# Side-chain replacements in a minibinder against a Sphingomonas I78 family peptidase inhibitor

Target sequence: MMKAFPLVALTLLACAPQPPLPGPAGKACSTARLGKLTGKVATVGLANEALKRSGATTSRAIGPGDAVTMDYRADRLNIHLDAKGNVDHFTCG

Starting minibinder, 94 residues: SELEELIEEYEQLQQIFLRRMRNSFDNLGDQIKIVKKTKDSSKKIRKENKKEIKKTAKDIMKDYLRMMKELLELEEEIEEAAEEEEEEEEEEEQ

Folding the sequences together gives this model.
């Protein structure tokens, strides 16, 4: 098929909501292993480590006054920052 | 039929691909947001942040190429199955 690209391009119009993909069995998001990361400067490396320890598939950093979506995502780690850019606490959602 | 099954598999794989790319780019965007919120951090932290973002971008490219290769392989199987059904239909009409 020499025109494979048009098939992919046509289906990339899928702007509609998609069903959730199954994650690894038994994993969603947990903050149980994140306590030692609180109080530290929120670096990209720290955020990646927190994501890994939580089992979440995605994360978001939330600073004071940030507008965030009001949806709930069981597989998302929220990294709450204080005004100085340090990690204040974590939630899942 | 085999053709219908392959098309369903392709559509499912495509949706998985789109979801993973969306999540990957969202994570990259959050890393950039962290850099913005910590711009006054030490030079060591800023250098490490830059290194981590480059790694994330490279990993996204690797995932994209791998998944695109899988989609192209399925598209070839679909084309072959469709040609086989077309030949069978032509023989039945004769």
């Amino acid at each position: 098929m020499m025109k494979a690209f048009p098939l992919v391009a046509l289906t990339l119009l899928a702007c509609a909501p998609q069903p959730p993909l199954p994650g690894p069995a038994g994993k969603a998001c947990s903050t149980a292993r994140l306590g030692k990361l609180t109080g530290k400067v929120a670096t990209v490396g720290l955020a990646n480590e927190a994501l890994k320890r939580s089992g979440a598939t995605t994360s978001r950093a939330i600073g004071p006054g940030d507008a965030v979506t009001m949806d709930y995502r069981a597989d998302r780690l929220n990294i709450h920052l204080d005004a100085k850019g340090n990690v204040d606490h974590f939630t899942c959602g | 039929s085999e053709l219908e099954e392959l098309i369903e598999e392709y559509e499912q794989l495509q949706q998985i691909f789109l979801r993973r790319m969306r999540n990957s780019f969202d994570n990259l965007g959050d890393q950039i947001k962290i850099v913005k919120k910590t711009k006054d951090s030490s030079k060591k932290i800023r250098k490490e942040n830059k290194k981590e973002i480059k790694k994330t971008a490279k990993d996204i490219m690797k995932d994209y190429l791998r998944m695109m290769k899988e989609l192209l392989e399925l598209e070839e199987e679909i084309e072959e199955a469709a040609e086989e059904e077309e030949e069978e239909e032509e023989e039945e009409e004769q």

The site on this I78 family inhibitor comprised a helical stretch (V44, G45, A47, N48, L51), strand residues (T58 to A61, L81, G85) and loop residues (V41 to T43, T57, G63, D66, R73). All structures and binding effects described here were computed, and none was tested experimentally.

## Trial 1: R to H at position 19

This replacement fell in the binder's first helix. The starting design had no reliable pose, so R19 had no assignable contacts.

The binder bearing H19 underperformed the running best in predicted binding and was set aside. Its pose was also uncertain, leaving the decline unexplained.

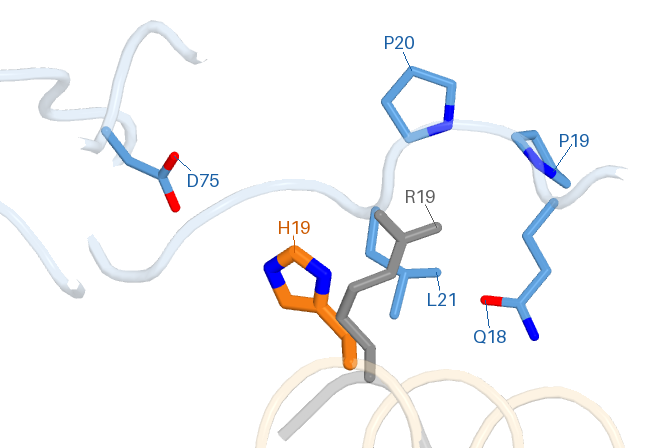
R to H at position 19 near target Q18, P19 and L21, with the old side chain gray, the new one orange and target residues blue. Throughout, dashed lines are the polar contacts of just the one model drawn; the text follows the consensus of the predictions, so the two can differ.

## Trial 2: I to L at position 34

Binder I34, also in the first helix, likewise had no dependable contacts.

When assessed, the variant was predicted to outperform the running best, and L34 was kept. A credible pose emerged, with L34 against target A42, V44 and A61. Leucine branches farther from the backbone than isoleucine, which may have suited both the helix and this patch of small nonpolar residues.

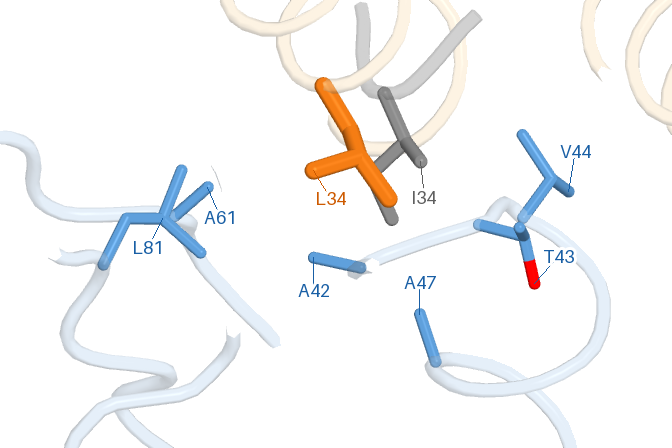
I to L at position 34, with target A42, V44 and A61.

## Trial 3: D to L at position 26, N to D at 27, I to K at 53, E to R at 89

In the binder's first helix, D26 grazed target T58 and R73, and N27 grazed L51 and S59. In the second, I53 rested on target V44 and E89 brushed M1.

The replacements were predicted to make the binder far less potent than the running best, and were discarded. No reliable pose remained. Losing an acid near target R73 or placing a charge against V44 could have hurt, but neither was tested alone.

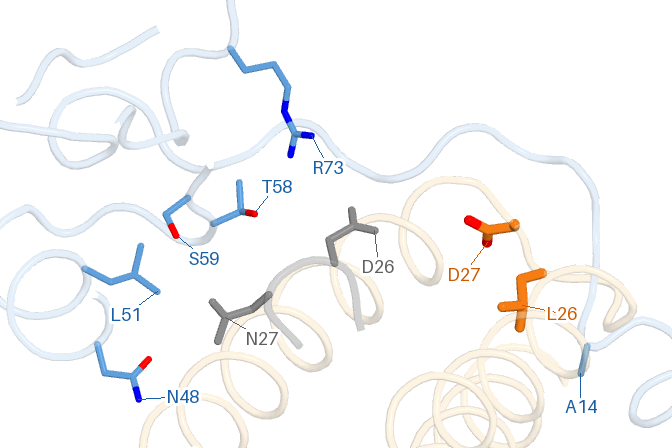
D to L at position 26 and N to D at 27, laid onto the earlier pose, with target L51, T58, S59 and R73.

## Trial 4: D to N at position 30

Binder D30, in the first helix, lay against target S59 and hydrogen-bonded to its backbone.

The binder bearing N30 was modeled to perform like the running best, so D30 stayed. In a shifted pose, N30 hydrogen-bonded to target S59 and the A61 backbone and packed against R60 and A61. Binder K33 gained contacts with target A61 and D66, but L34 lost A42. The gains and the loss may have offset each other.

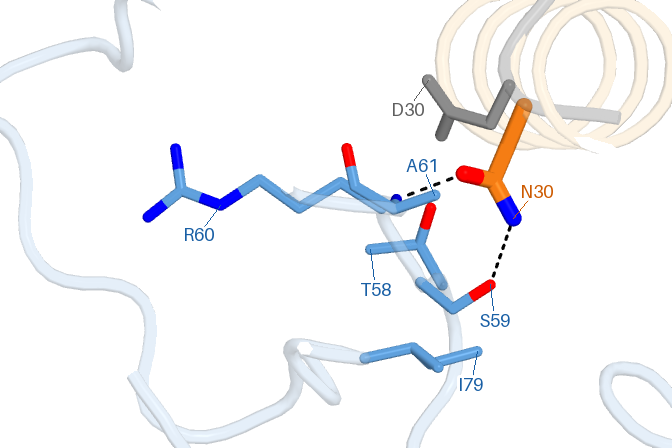
D to N at position 30, with target S59, R60 and A61.

## Trial 5: E to Q at position 11, I to E at 16, V to A at 35, E to Q at 75

Binder E11 had no consistent partner, I16 packed against target L21, V35 brushed V44, and E75 brushed L7.

On assessment, the variant outperformed the running best in predicted binding, and all four replacements were carried forward. Binder A35 still brushed target V44, the other new residues made no lasting contact, and binder I45 settled against target T43. The benefit may have been indirect and could not be assigned to one replacement.

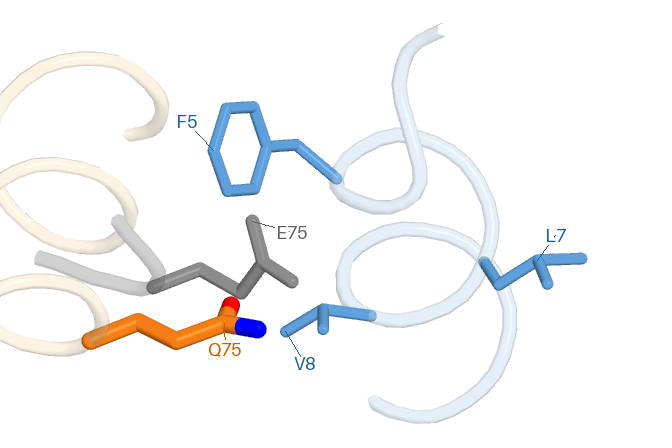
E to Q at position 75, with target F5, L7 and V8.

## Trial 6: E to G at position 52, L to A at 72

In the binder's second helix, E52 packed against target V44 and hydrogen-bonded to N48, while L72 had no regular contact.

The pair was expected to render the binder less potent than the running best, and was dropped. The pose moved, and binder N49 gained contact with target T43, but G52 only skimmed V44. Glycine cannot supply a side-chain hydrogen bond and tends to destabilize helices, making it the likelier cause.

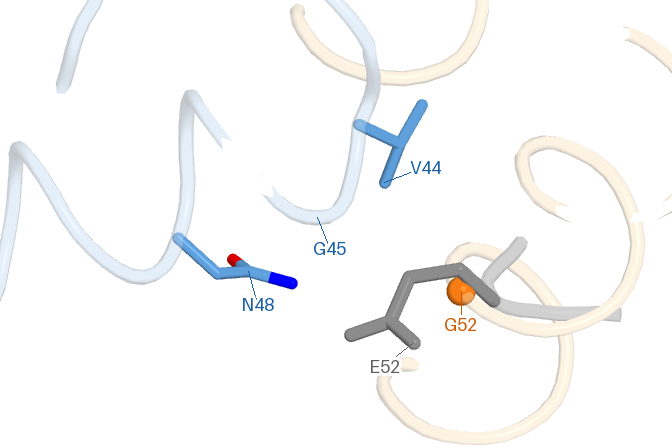
E to G at position 52, with target V44, G45 and N48.

## Trial 7: K to A at position 37, E to D at 76

Binder K37, in the first helix, lay across target A61 and L81 and formed a salt bridge with D66. Binder E76 had no steady partner.

The binder bearing both replacements fell below the running best in predicted binding and was not kept. A37 merely grazed target G85, and D76 remained unengaged. As the pose shifted, binder N23 reached target R73, and D30 reached R60 and the A61 backbone. These gains probably failed to make up for the lysine's packing and charge, though D76 may have contributed.

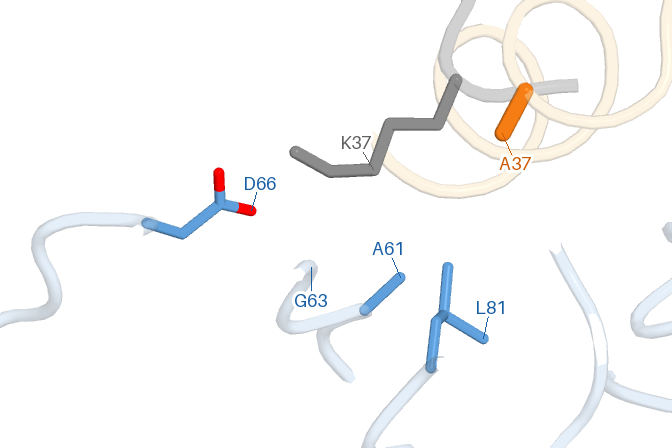
K to A at position 37, with target A61, D66 and L81.

## Trial 8: L to F at position 18, L to A at 72

Neither binder leucine, one in each helix, touched the target consistently.

Assessment predicted performance like that of the running best, which was retained. The pose shifted, but neither new residue engaged the target. The apparent tolerance of A72 pointed further toward G52 as the liability in trial 6.

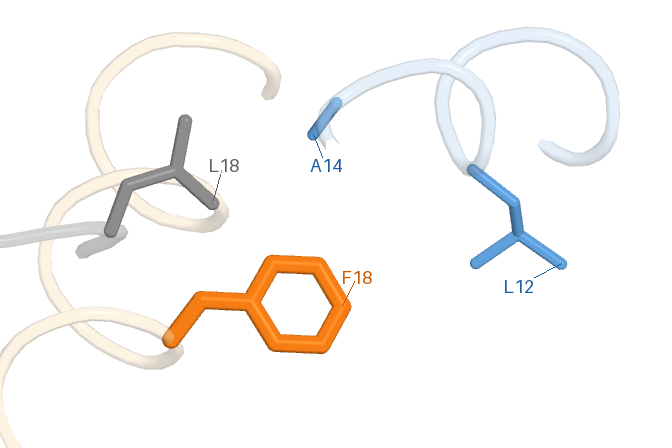
L to F at position 18, with target L12 and A14.

## Trial 9: D to E at position 26, T to L at 38

In the binder's first helix, D26 now had no stable contact, and T38 lightly touched target A42 and G85.

The replacements were predicted to make the binder more potent than the running best, and both were adopted. In an altered pose, E26 packed against target T58 and formed a salt bridge with R73. L38 skimmed target V41, A42, T43 and G85, while binder K37 lost L81. Glutamate's extra methylene plausibly brought its charge within reach of the arginine, although L38 may have shared the credit.

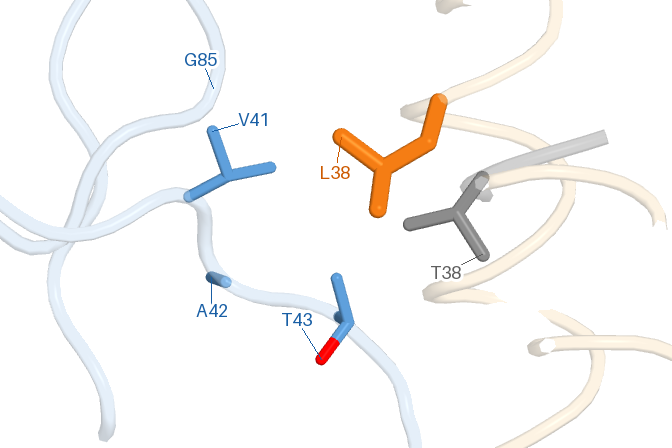
T to L at position 38, with target V41, A42, T43 and G85.

## Trial 10: Y to K at position 10, Q to H at 31

In the binder's first helix, Y10 brushed target L13, while Q31 packed against V44 and hydrogen-bonded to N48.

The binder bearing this pair underperformed the running best in the models and was set aside. The pose shifted and K10 made no steady contact. Yet H31 preserved the glutamine's interactions and added packing against target N48, and binder D30 met target R60. The contacts did not readily explain the decline.

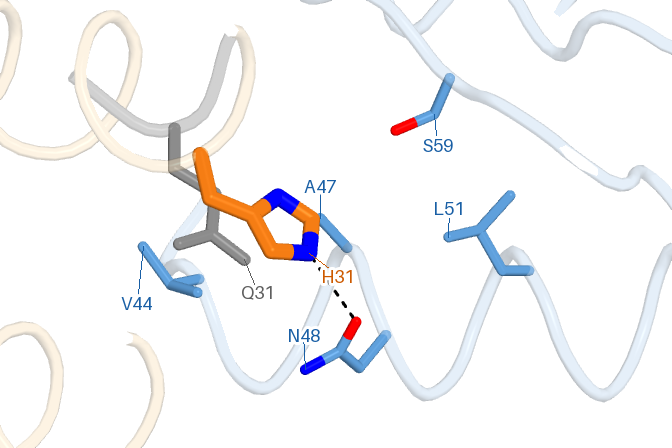
Q to H at position 31, with target V44, N48 and L51.

## Trial 11: N to S at position 49

Binder N49, in the second helix, packed against target V44 and hydrogen-bonded to its backbone.

When assessed, the variant fell far short of the running best in predicted binding, so N49 stayed. S49 kept the packing but lost the hydrogen bond, and the pose moved, bringing binder L38 against target A42. Serine was probably too short to reach the backbone as asparagine had.

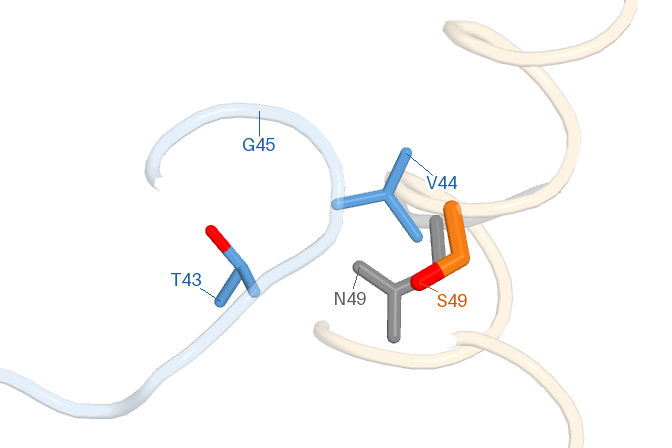
N to S at position 49, with target T43, V44 and G45.

## Trial 12: R to E at position 22, D to I at 30, Q to M at 31, K to R at 37

Along the binder's first helix, R22 grazed target Q18 and D30 rested on S59. Q31 engaged target V44 and N48, while K37 lay on A61 and paired with D66.

Together, the replacements were expected to leave the binder much less potent than the running best, and were rejected. The variant had no dependable pose. Nonpolar residues at 30 and 31 may have left polar target groups unsatisfied, but individual effects were not separable.

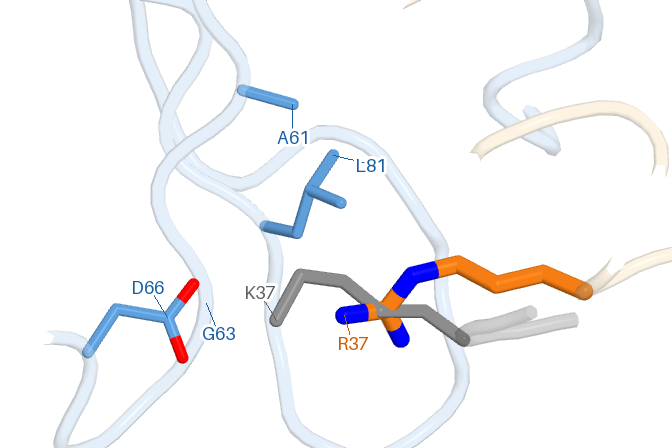
K to R at position 37, with target A61, G63 and D66.

## Trial 13: E to S at position 89, E to G at 90

These glutamates, near the binder's C terminus, had no persistent target contacts.

The binder bearing S89 and G90 was predicted to perform like the running best, and neither was kept. Both remained unengaged, suggesting that this end contributed little to recognition.

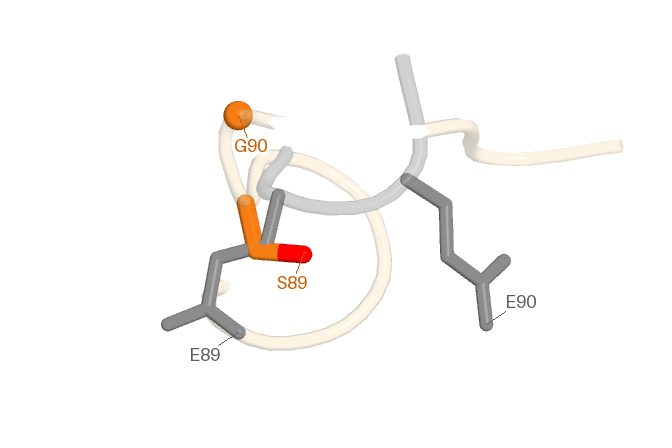
E to S at position 89 and E to G at 90, with the old binder laid onto the new pose and no target residue close enough to draw.

## Trial 14: N to Y at position 49, E to D at 86

Binder N49 lay against target V44 and bonded to its backbone, whereas E86 had no regular partner.

Assessment placed the variant far below the running best in predicted binding, and it was discarded. No credible pose survived. Although D86 was not tested alone, this and the serine result suggested that position 49 needed asparagine's particular reach and hydrogen bonding, which a bulky ring would struggle to reproduce.

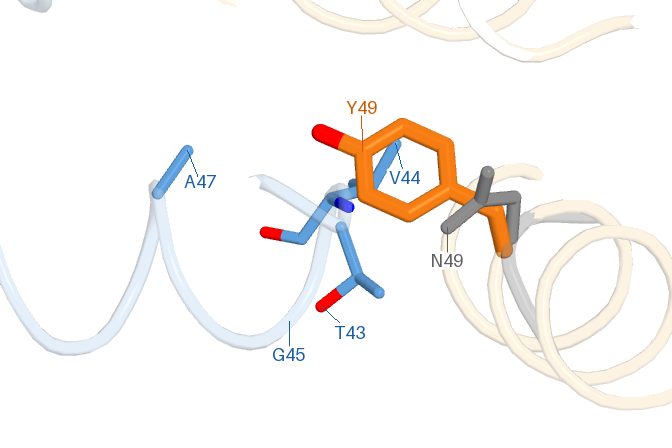
N to Y at position 49, laid onto the earlier pose, with target T43, V44 and G45.

## Trial 15: D to N at position 30

The replacement from trial 4 recurred in a changed binder, whose D30 packed against target S59 without a hydrogen bond.

It was predicted to render the binder more potent than the running best, and was adopted. N30 hydrogen-bonded to the target S59 backbone and packed against R60, while binder M68 met target P6. The amide may have helped here because it restored a bond that aspartate had still been making before trial 4.

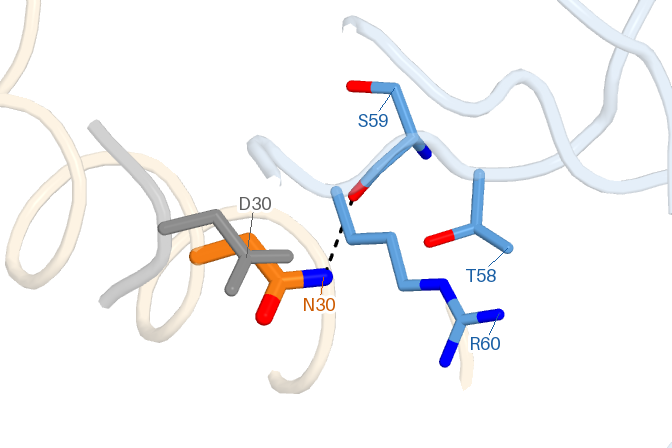
D to N at position 30, with target T58, S59 and R60.

## Trial 16: N to I at position 23, E to L at 79

Binder N23, in the first helix, rested on target T57. E79, in the second, had no steady contact.

The binder bearing both replacements outperformed the running best in predicted binding, and both were kept. I23 also packed against target T57, L79 remained unengaged, and binder M68 lost target P6. Isoleucine may have suited the threonine's methyl group better, though its effect was not isolated.

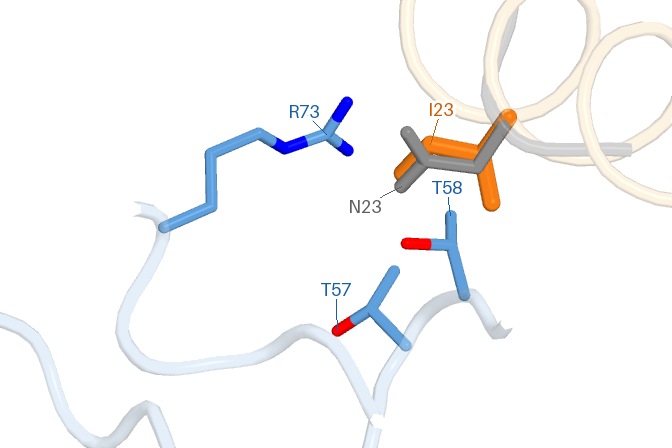
N to I at position 23, with target T57, T58 and R73.

## The final design

The design from trial 16 was the best overall, with a confidently modeled interface and far better predicted binding than the start. It carried Q11, E16, I23, E26, N30, L34, A35, L38, Q75 and L79.

Final sequence: SELEELIEEYQQLQQEFLRRMRISFENLGNQIKLAKKLKDSSKKIRKENKKEIKKTAKDIMKDYLRMMKELLELQEEILEAAEEEEEEEEEEEQ

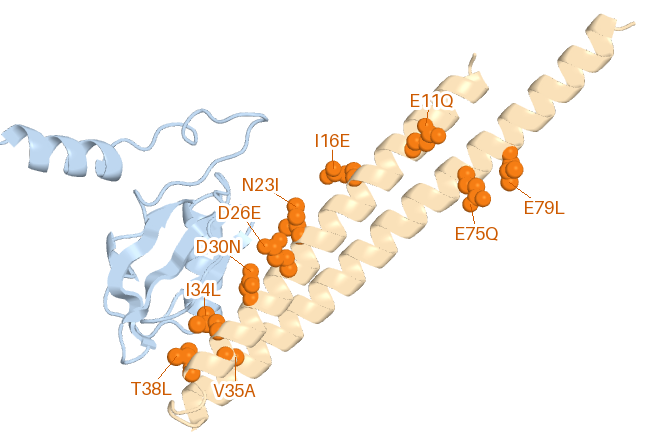
The final complex, with the target pale blue, the binder pale orange and side chains that differ from the start as orange spheres.

## What the target wants from a binder

The predictions favored a nonpolar center, with binder L34 on target A42, V44 and A61, and I45 beside it on V41 and T43. Polar side chains of suitable length surrounded target V44: binder N49 bonded to its backbone, while Q31 and E52 packed against it and bonded to N48.

Along target T57 to S59, the models favored nonpolar packing from binder I23 and backbone hydrogen bonds from the amides of N27 and N30, the benefit of N30 depending on context. Long charged side chains completed the interface, binder E26 pairing with target R73 and K37 with D66.

The predictions most clearly disfavored shortening binder N49, and probably enlarging it too. Combined replacements also cautioned against stripping the side chain at 37 or 52, and against changing several polar interface residues at once.